Biochemist: The target is the membrane fusion subunit of a Prosthecochloris RND efflux transporter, or one domain of it: MKYRTLCVVLALPLMLGACHPEQETSAPPEQEVVIAQVDGISEAVELPGDRMPGVAVPSDAVFRRGQLEGVQVVRGDGTVVIRWVRSGSAYDGMTEILSGIEQGEKVLFPYDLTVKEGYKAEQKQ

The starting antibody Fv, numbered sequentially along each chain, is: VH: QVQLQQPGAEVVKPGASVRLSCKASGYTFKFSSINWVKQRPGQGLEWIGNIIPGLGSTNHNEKFKSKATLTADTSSSTAYMQLSSLTSDDSAVYYCARYESLPYGLGYWGQGTTLTVSS VL: DVQMTQSPASLSVSVGETVTITCRASENIEESLAWYQQKQGKSPQLLVYAADNLEAGVPSRFSGSGSGTQYSLKINSLQSEDFGSYYCQHGDYKSITFGSGTKLEIK

Predicted starting complex, target first:
């Protein structure tokens, strides 16, 4: 556990600069972020016209785990989280997401079993 | 209705290269991976690798990484596998198949191309 | 590097019997397992995905089960059209491994 040495001035005048060793004992290990090389990252989009009323993602982005359906969302900092969704109709390689995803959110496709929550996603070249 | 069309047979000489084709129809070609599977006579299935056509991204079984080159032409909805430096061990049926993450598998298969490497 | 051990390698059975084929993974594969049927001279066909879900159009006499490292395909009341080879498969789109296969023969 890390400490920093702080000199604390308490409200009492007699306790000037009480220094607790705030030890950053060994600098905390820099958080190692696992970087996963992924094939595709797609934005959830509204399809044009009247084909689907909500947002859609590539159909291969949607996975099933037991009775739940999910997608792997890439957050703004690149971190992957699992988002549970309800899927709807499929059309032209895209699947409507009835709830759980908003337009503009990014998802991995195809679903990548090797990518765990907390990994950072980079699209492979 | 999803279909993957492959030529029925190819005969080639040892040492040559061959390019096998897989023409897809009935679905959006660019979003789903096309997988290649080898089956030698009387033997089991071996996964060679795949390509996601819209991305050009490929994945290989390490055993086949130097043997097989995977490409795709999205304008013709056709995936290709080039096999190089052919030997008699390359004589087999080669299937293409479409992977789907729901339902987690190779749901649609071509009829296979029988490759004969013969001197 | 998941190893899949499929057994038995072959079975000789009669129509109407019940058959169980097993597939063991070298590590927990979290139900990422499919079963395929390949009739002689034909391409494989998906039967079961995610361990226990039947593909559309597959007769209900087929069932998949299992978790962790142990998985099974069961065929109740075998029909004449069920003879052929059966393969389990583990993996996602990035890395696919087939079992060695089970040949199911009449008699």
């Amino acid at each position: 556990m890390k400490y920093r040495t702080l000199c604390v001035v308490l409200a009492l005048p007699l306790m000037l600069g009480a220094c607790h060793p705030e030890q950053e004992t060994s600098a905390p290990p820099e958080q190692e972020v696992v970087i996963a090389q992924v094939d595709g990252i797609s934005e959830a989009v509204e399809l044009p016209g009247d084909r689907m009323p909500g947002v859609a993602v590539p159909s291969d982005a949607v996975f099933r785990r037991g009775q739940l359906e999910g997608v792997q969302v890439v957050r703004g900092d690149g971190t992957v989280v699992i988002r549970w969704v309800r899927s709807g109709s499929a059309y032209d390689g895209m699947t409507e997401i009835l709830s759980g995803i908003e337009q503009g959110e990014k998802v991995l496709f195809p679903y990548d079993l090797t990518v765990k929550e907390g990994y950072k996603a980079e699209q492979k070249q | 209705q999803v279909q993957l069309q492959q030529p029925g047979a190819e005969v080639v000489k040892p040492g040559a290269s061959v390019r096998l084709s897989c023409k897809a129809s009935g679905y959006t070609f660019k979003f789903s991976s096309i997988n290649w599977v080898k089956q030698r006579p009387g033997q089991g299935l071996e996964w060679i690798g795949n390509i996601i056509p819209g991305l050009g991204s490929t994945n290989h079984n390490e055993k086949f990484k130097s043997k097989a080159t995977l490409t795709a032409d999205t304008s013709s909805s056709t995936a290709y596998m080039q096999l190089s430096s052919l030997t008699s061990d390359d004589s087999a049926v080669y299937y293409c198949a479409r992977y789907e993450s729901l339902p987690y598998g190779l749901g649609y298969w071509g009829q296979g191309t029988t490759l004969t490497v013969s001197s | 590097d998941v190893q899949m051990t499929q057994s038995p390698a072959s079975l000789s059975v009669s129509v109407g019997e019940t058959v169980t084929i097993t597939c063991r993974a070298s590590e927990n594969i979290e139900e990422s397992l499919a079963w395929y049927q390949q009739k002689q001279g034909k391409s494989p066909q998906l039967l079961v995905y995610a361990a226990d879900n039947l593909e559309a159009g597959v007769p209900s006499r087929f069932s998949g089960s299992g978790s962790g490292t142990q998985y099974s395909l069961k065929i109740n009341s075998l029909q004449s059209e069920d003879f052929g080879s059966y393969y389990c498969q583990h993996g996602d789109y990035k890395s696919i491994t087939f079992g060695s296969g089970t040949k199911l023969e009449i008699k």

Where do they meet?

Structural biologist: Around the target's Asp39, Asp60 to Arg64, Asp92 to Met94, Phe109 to Thr114, and Lys124. Residues without a chain label are the target's. All structures and binding effects here are computed and await experimental confirmation.

Biochemist: The first round makes heavy-chain L102P and P103R in CDR-H3. The leucine rests against Val62 and Arg64; the original proline has no lasting contact. Which way does binding move?

Structural biologist: Downward, in the prediction, with no reliable pose. Shifting the proline may distort the loop, though either edit could be responsible.

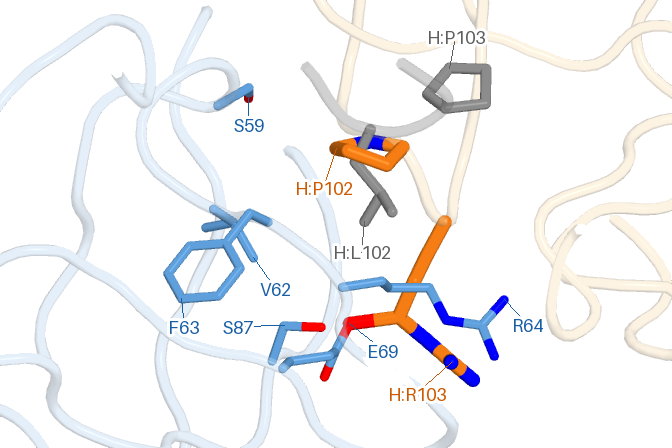
Heavy-chain L102P and P103R near Val62 and Arg64, with old side chains gray, new ones orange and target residues blue. The close-ups each come from a single predicted structure, whose polar contacts are dashed; the discussion ignores those that don't recur across predictions.

Biochemist: Heavy-chain Y104L replaces a CDR-H3 ring touching Tyr111. Light-chain Y93A removes a CDR-L3 ring that hydrogen-bonds to Asp39 and lies along Pro110 to Asp112. Does the pair improve complementarity?

Structural biologist: No, predicted binding worsens, and the placement is uncertain. Losing both rings may sacrifice too much packing.

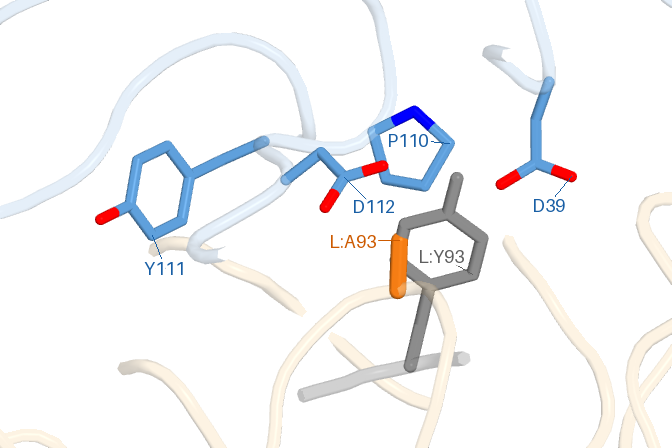
Light-chain Y93A beside Asp39 and Pro110 to Asp112.

Biochemist: Heavy-chain Asn59, in CDR-H2, hydrogen-bonds to Lys124. Would N59K outcompete the starting design?

Structural biologist: It is expected to lose. No clear pose emerges, but the two lysines might repel.

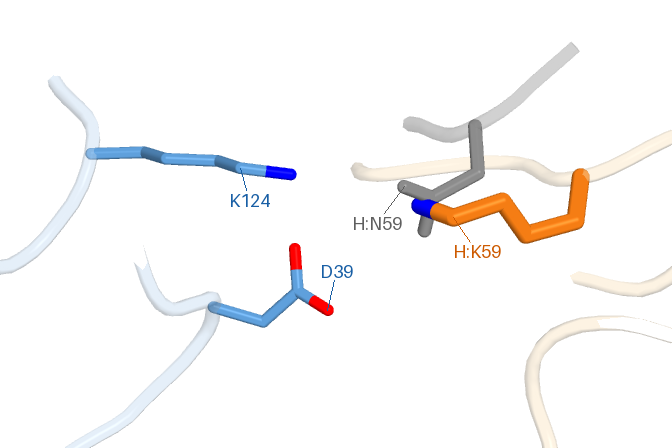
Heavy-chain N59K near Asp39 and Lys124.

Biochemist: Nearby, heavy-chain Ser57 hydrogen-bonds to Asp39. Where does S57L push binding?

Structural biologist: Downward, as modelled, without a dependable pose. Leucine cannot offer that bond and may crowd the carboxylate.

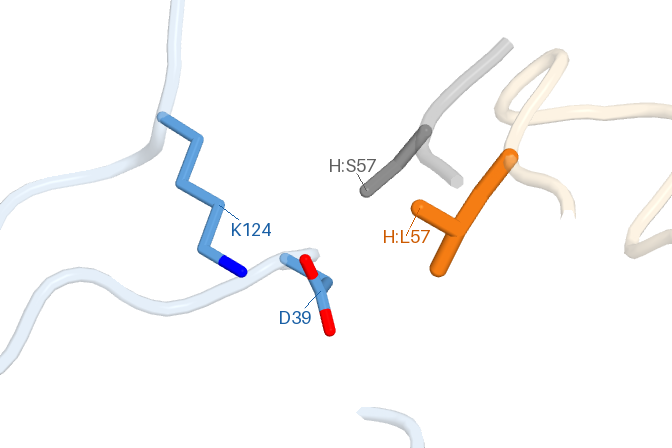
Heavy-chain S57L near Asp39 and Lys124.

Biochemist: Light-chain Tyr49, in the framework, only grazes Arg64. Does Y49L improve the fit?

Structural biologist: No, computed binding worsens and the pose is unresolved. So faint a contact hardly explains it. The starting design remains the current lead.

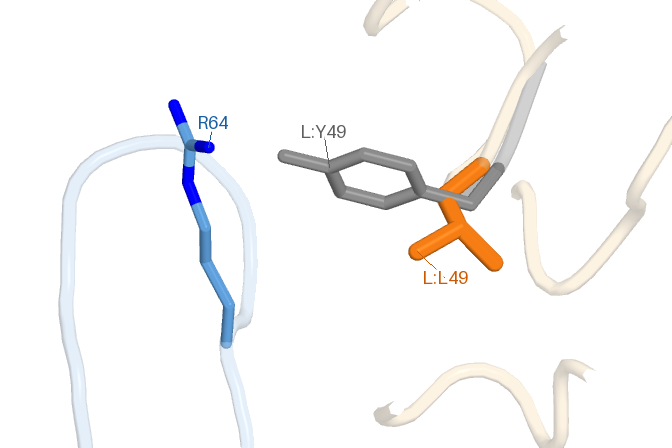
Light-chain Y49L beside Arg64, overlaid on the earlier pose.

Biochemist: Heavy-chain Phe31 in CDR-H1 touches Gly93 and Met94, and heavy-chain Leu55 in CDR-H2 touches Asp39 and Phe109. Would F31L with L55N outcompete the current lead?

Structural biologist: Yes, it is predicted to, and both edits carry forward. The new leucine keeps the ring's partners, while the asparagine hydrogen-bonds to Asp39's backbone. Light-chain Tyr93 gains a bond to Asp112, and light-chain Lys94 loses one to Thr114. The backbone bond may help, but neither edit is isolated.

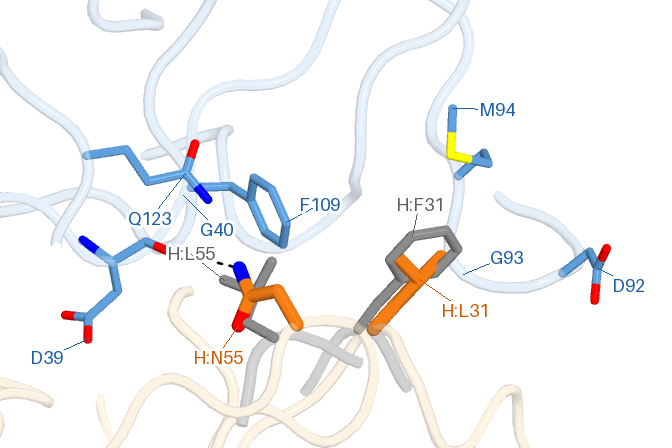
Heavy-chain F31L and L55N with Asp39, Gly93, Met94 and Phe109.

Biochemist: Heavy-chain L31F restores the ring by Gly93 and Met94, while heavy-chain S57A removes the hydroxyl bonded to Asp39. Which way does binding go?

Structural biologist: Sharply downward in the prediction, with no trustworthy pose. Both replacements of that serine accompany losses, suggesting its hydroxyl matters, though the ring could contribute.

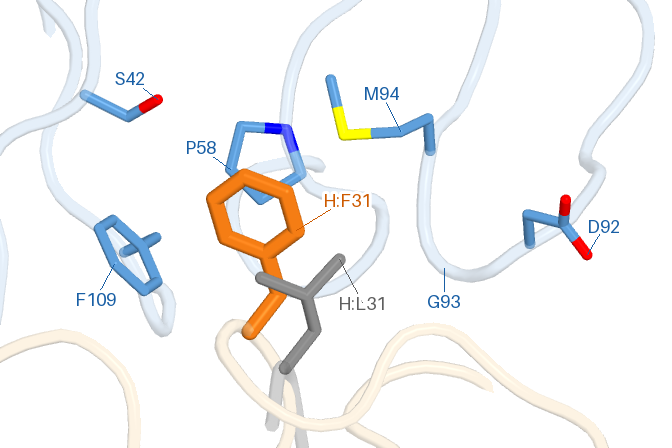
Heavy-chain L31F near Gly93, Met94 and Phe109.

Biochemist: Heavy-chain Ile52 in CDR-H2 touches Asp39 and Pro110. Light-chain Tyr93 bonds to Asp39 and Asp112 and covers Pro110 and Tyr111. Do I52L and Y93P improve complementarity?

Structural biologist: Yes, predicted binding improves, and both join the current lead. The leucine meets Asp39 and Phe109; the proline still lies along Pro110 to Asp112, without the hydrogen bonds. Heavy-chain Tyr99 also reaches Pro110. Proline might brace the loop as alanine could not, but those variants had different accompanying edits.

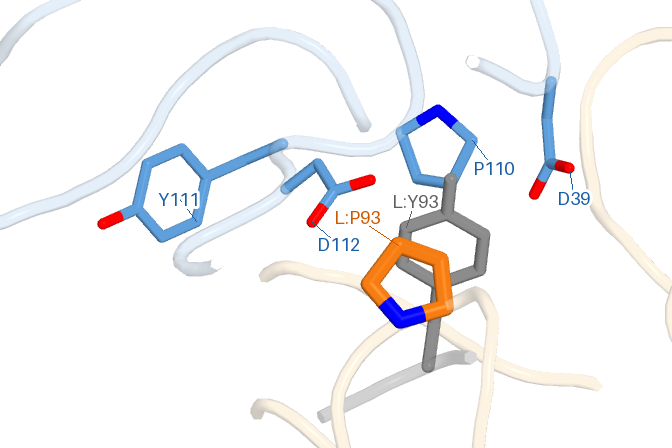
Light-chain Y93P beside Asp39 and Pro110 to Asp112.

Biochemist: Heavy-chain Ser101 in CDR-H3 hydrogen-bonds to the backbones of Asp60 and Tyr111. Would S101L outcompete the current lead?

Structural biologist: No, it is expected to lose badly, and its placement is unclear. A bulky, nonpolar side chain probably suits this polar niche poorly.

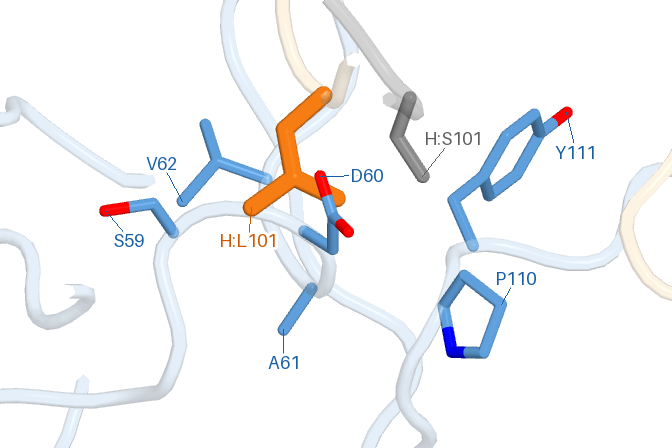
Heavy-chain S101L near Asp60 and Tyr111, overlaid on the earlier pose.

Biochemist: Its neighbour, heavy-chain Glu100, just brushes Asp60. In which direction does E100Q push binding?

Structural biologist: Strongly upward, as computed, so it is kept. The glutamine has no persistent contact, but heavy-chain Tyr27 and Thr28 gain contacts with Asp92, and heavy-chain Tyr99 with Asp60, while heavy-chain Leu31 and Ser101 shed some. Removing a negative charge near Asp60 plausibly relieves repulsion.

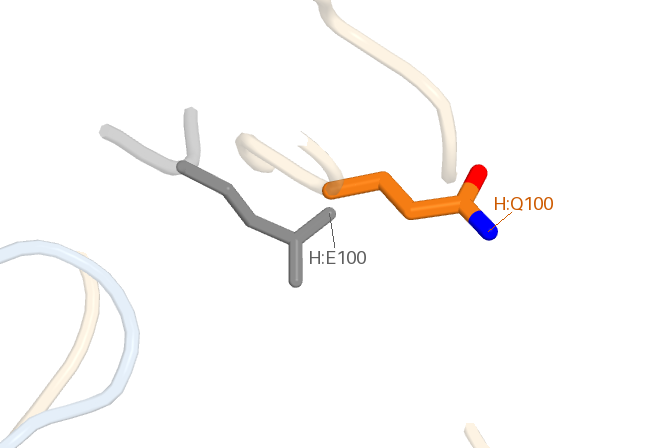
Heavy-chain E100Q, with the old binder overlaid on the new pose.

Biochemist: Heavy-chain Leu52 touches Asp39 and Phe109, and light-chain Asn53 in CDR-L2 hydrogen-bonds to Arg64. Do L52I and N53W improve the fit?

Structural biologist: No, modelled binding worsens greatly. Isoleucine keeps both partners, whereas tryptophan loses Arg64, and some Asp92 contacts go too. That points toward the tryptophan without proving it.

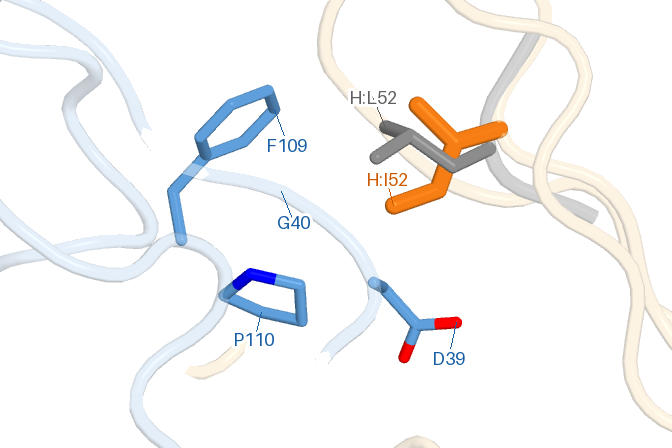
Heavy-chain L52I with Asp39, Phe109 and Pro110.

Biochemist: Heavy-chain Asn55 bonds to Asp39's backbone, and heavy-chain Pro103 now rests on Tyr111. Would N55Y with P103Q outcompete the current lead?

Structural biologist: It is predicted to fall far behind. The tyrosine reaches Gly40, Phe109, Gln123 and Ile41's backbone, but the glutamine leaves Tyr111, and heavy-chain positions 55 and 57 both lose their Asp39 bonds. The new contacts apparently cannot repay those losses.

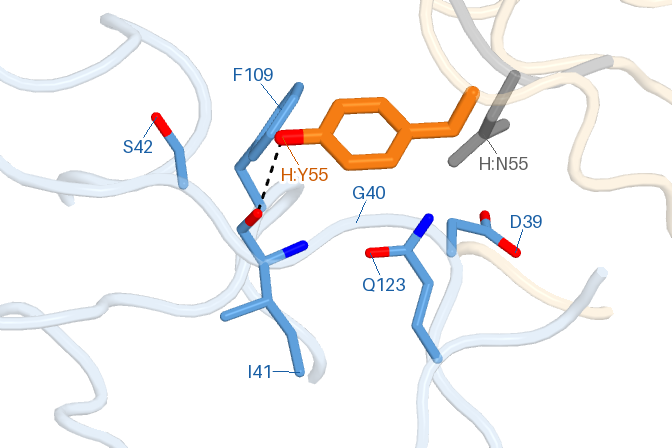
Heavy-chain N55Y with Asp39, Gly40, Ile41, Phe109 and Gln123.

Biochemist: Heavy-chain Tyr104 now hydrogen-bonds to the backbones of Tyr111 and Leu113, and light-chain Tyr49 bonds to and leans on Arg64. Where do Y104F and Y49S push binding?

Structural biologist: Downward, by prediction. Neither replacement holds a contact. The first site may need the hydroxyl and the second the ring's reach, but their effects are not separated.

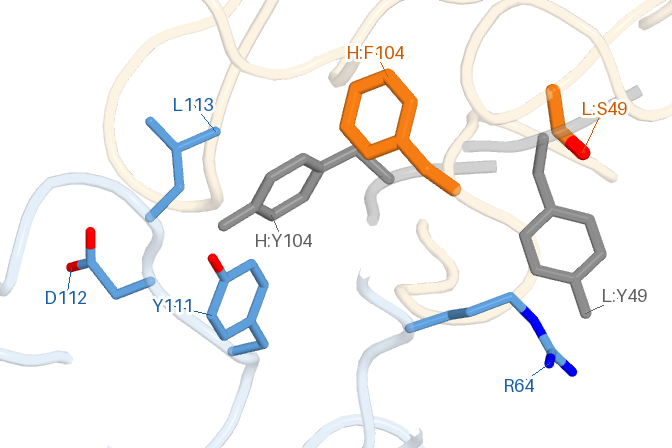
Heavy-chain Y104F and light-chain Y49S with Arg64, Tyr111 and Leu113.

Biochemist: Heavy-chain Tyr99 in CDR-H3 sits against Asp60 and Pro110, and light-chain Gly91 in CDR-L3 skims Leu113. Do Y99K and G91L improve complementarity?

Structural biologist: No, computed binding is much worse. Both replacements only graze those partners, and lysine forms no salt bridge with Asp60. Lost aromatic packing or strain from replacing glycine could explain it.

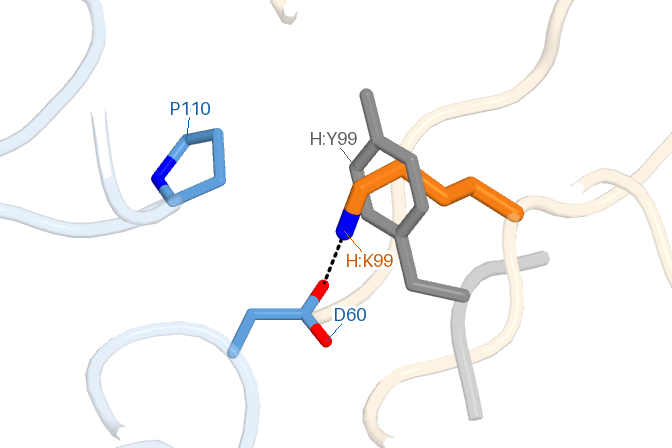
Heavy-chain Y99K near Asp60 and Pro110.

Biochemist: Heavy-chain Ser32 in CDR-H1 hydrogen-bonds to Asp60, and light-chain Asp92 in CDR-L3 touches Thr114. Would S32Y with D92Q outcompete the current lead?

Structural biologist: No, it is expected to lose heavily, with no convincing pose. Tyrosine may be too large beside Asp60, though the glutamine could share responsibility.

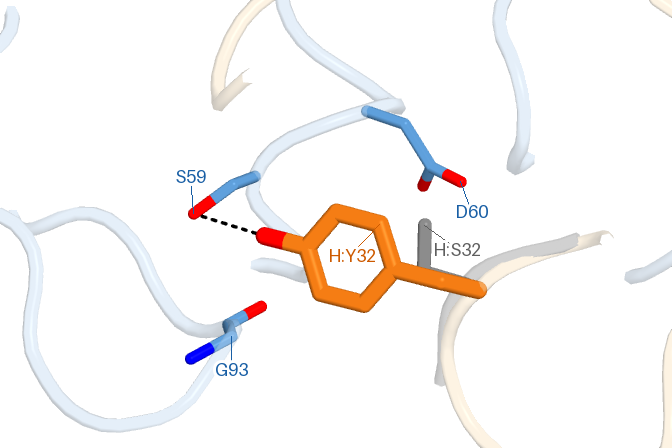
Heavy-chain S32Y near Ser59, Asp60 and Gly93.

Biochemist: Which design comes out best?

Structural biologist: The one with heavy-chain F31L, I52L, L55N and E100Q plus light-chain Y93P. It has a confidently modelled interface and is predicted to bind far better than the start: VH: QVQLQQPGAEVVKPGASVRLSCKASGYTFKLSSINWVKQRPGQGLEWIGNILPGNGSTNHNEKFKSKATLTADTSSSTAYMQLSSLTSDDSAVYYCARYQSLPYGLGYWGQGTTLTVSS VL: DVQMTQSPASLSVSVGETVTITCRASENIEESLAWYQQKQGKSPQLLVYAADNLEAGVPSRFSGSGSGTQYSLKINSLQSEDFGSYYCQHGDPKSITFGSGTKLEIK

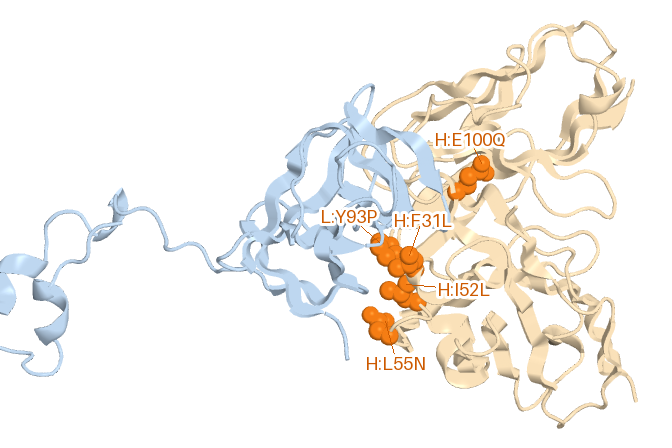
The final complex, with the target pale blue, the binder pale orange and changed side chains as orange spheres.

Biochemist: So what does this target want?

Structural biologist: The predictions favor compact hydrogen-bonding side chains around Asp39 and Lys124, namely heavy-chain Asn55, Ser57 and Asn59. Near Asp60 they favor small heavy-chain Ser32 and Ser101, aromatic heavy-chain Tyr99 and, most clearly, neutral heavy-chain Gln100.

Heavy-chain Leu31 and Leu52 supply nonpolar packing against Met94 and Phe109. Heavy-chain Leu102, Pro103 and Tyr104, with light-chain Pro93, cover Pro110 to Leu113. Light-chain Tyr49 and Asn53 hydrogen-bond to Arg64, and light-chain Lys94 pairs with Asp112.

Many of these preferences rest on paired edits or contacts alone. The single edits argue against negative charge at heavy-chain 100, lysine facing Lys124, and leucine in place of light-chain Tyr49 or the heavy-chain serines at 57 and 101.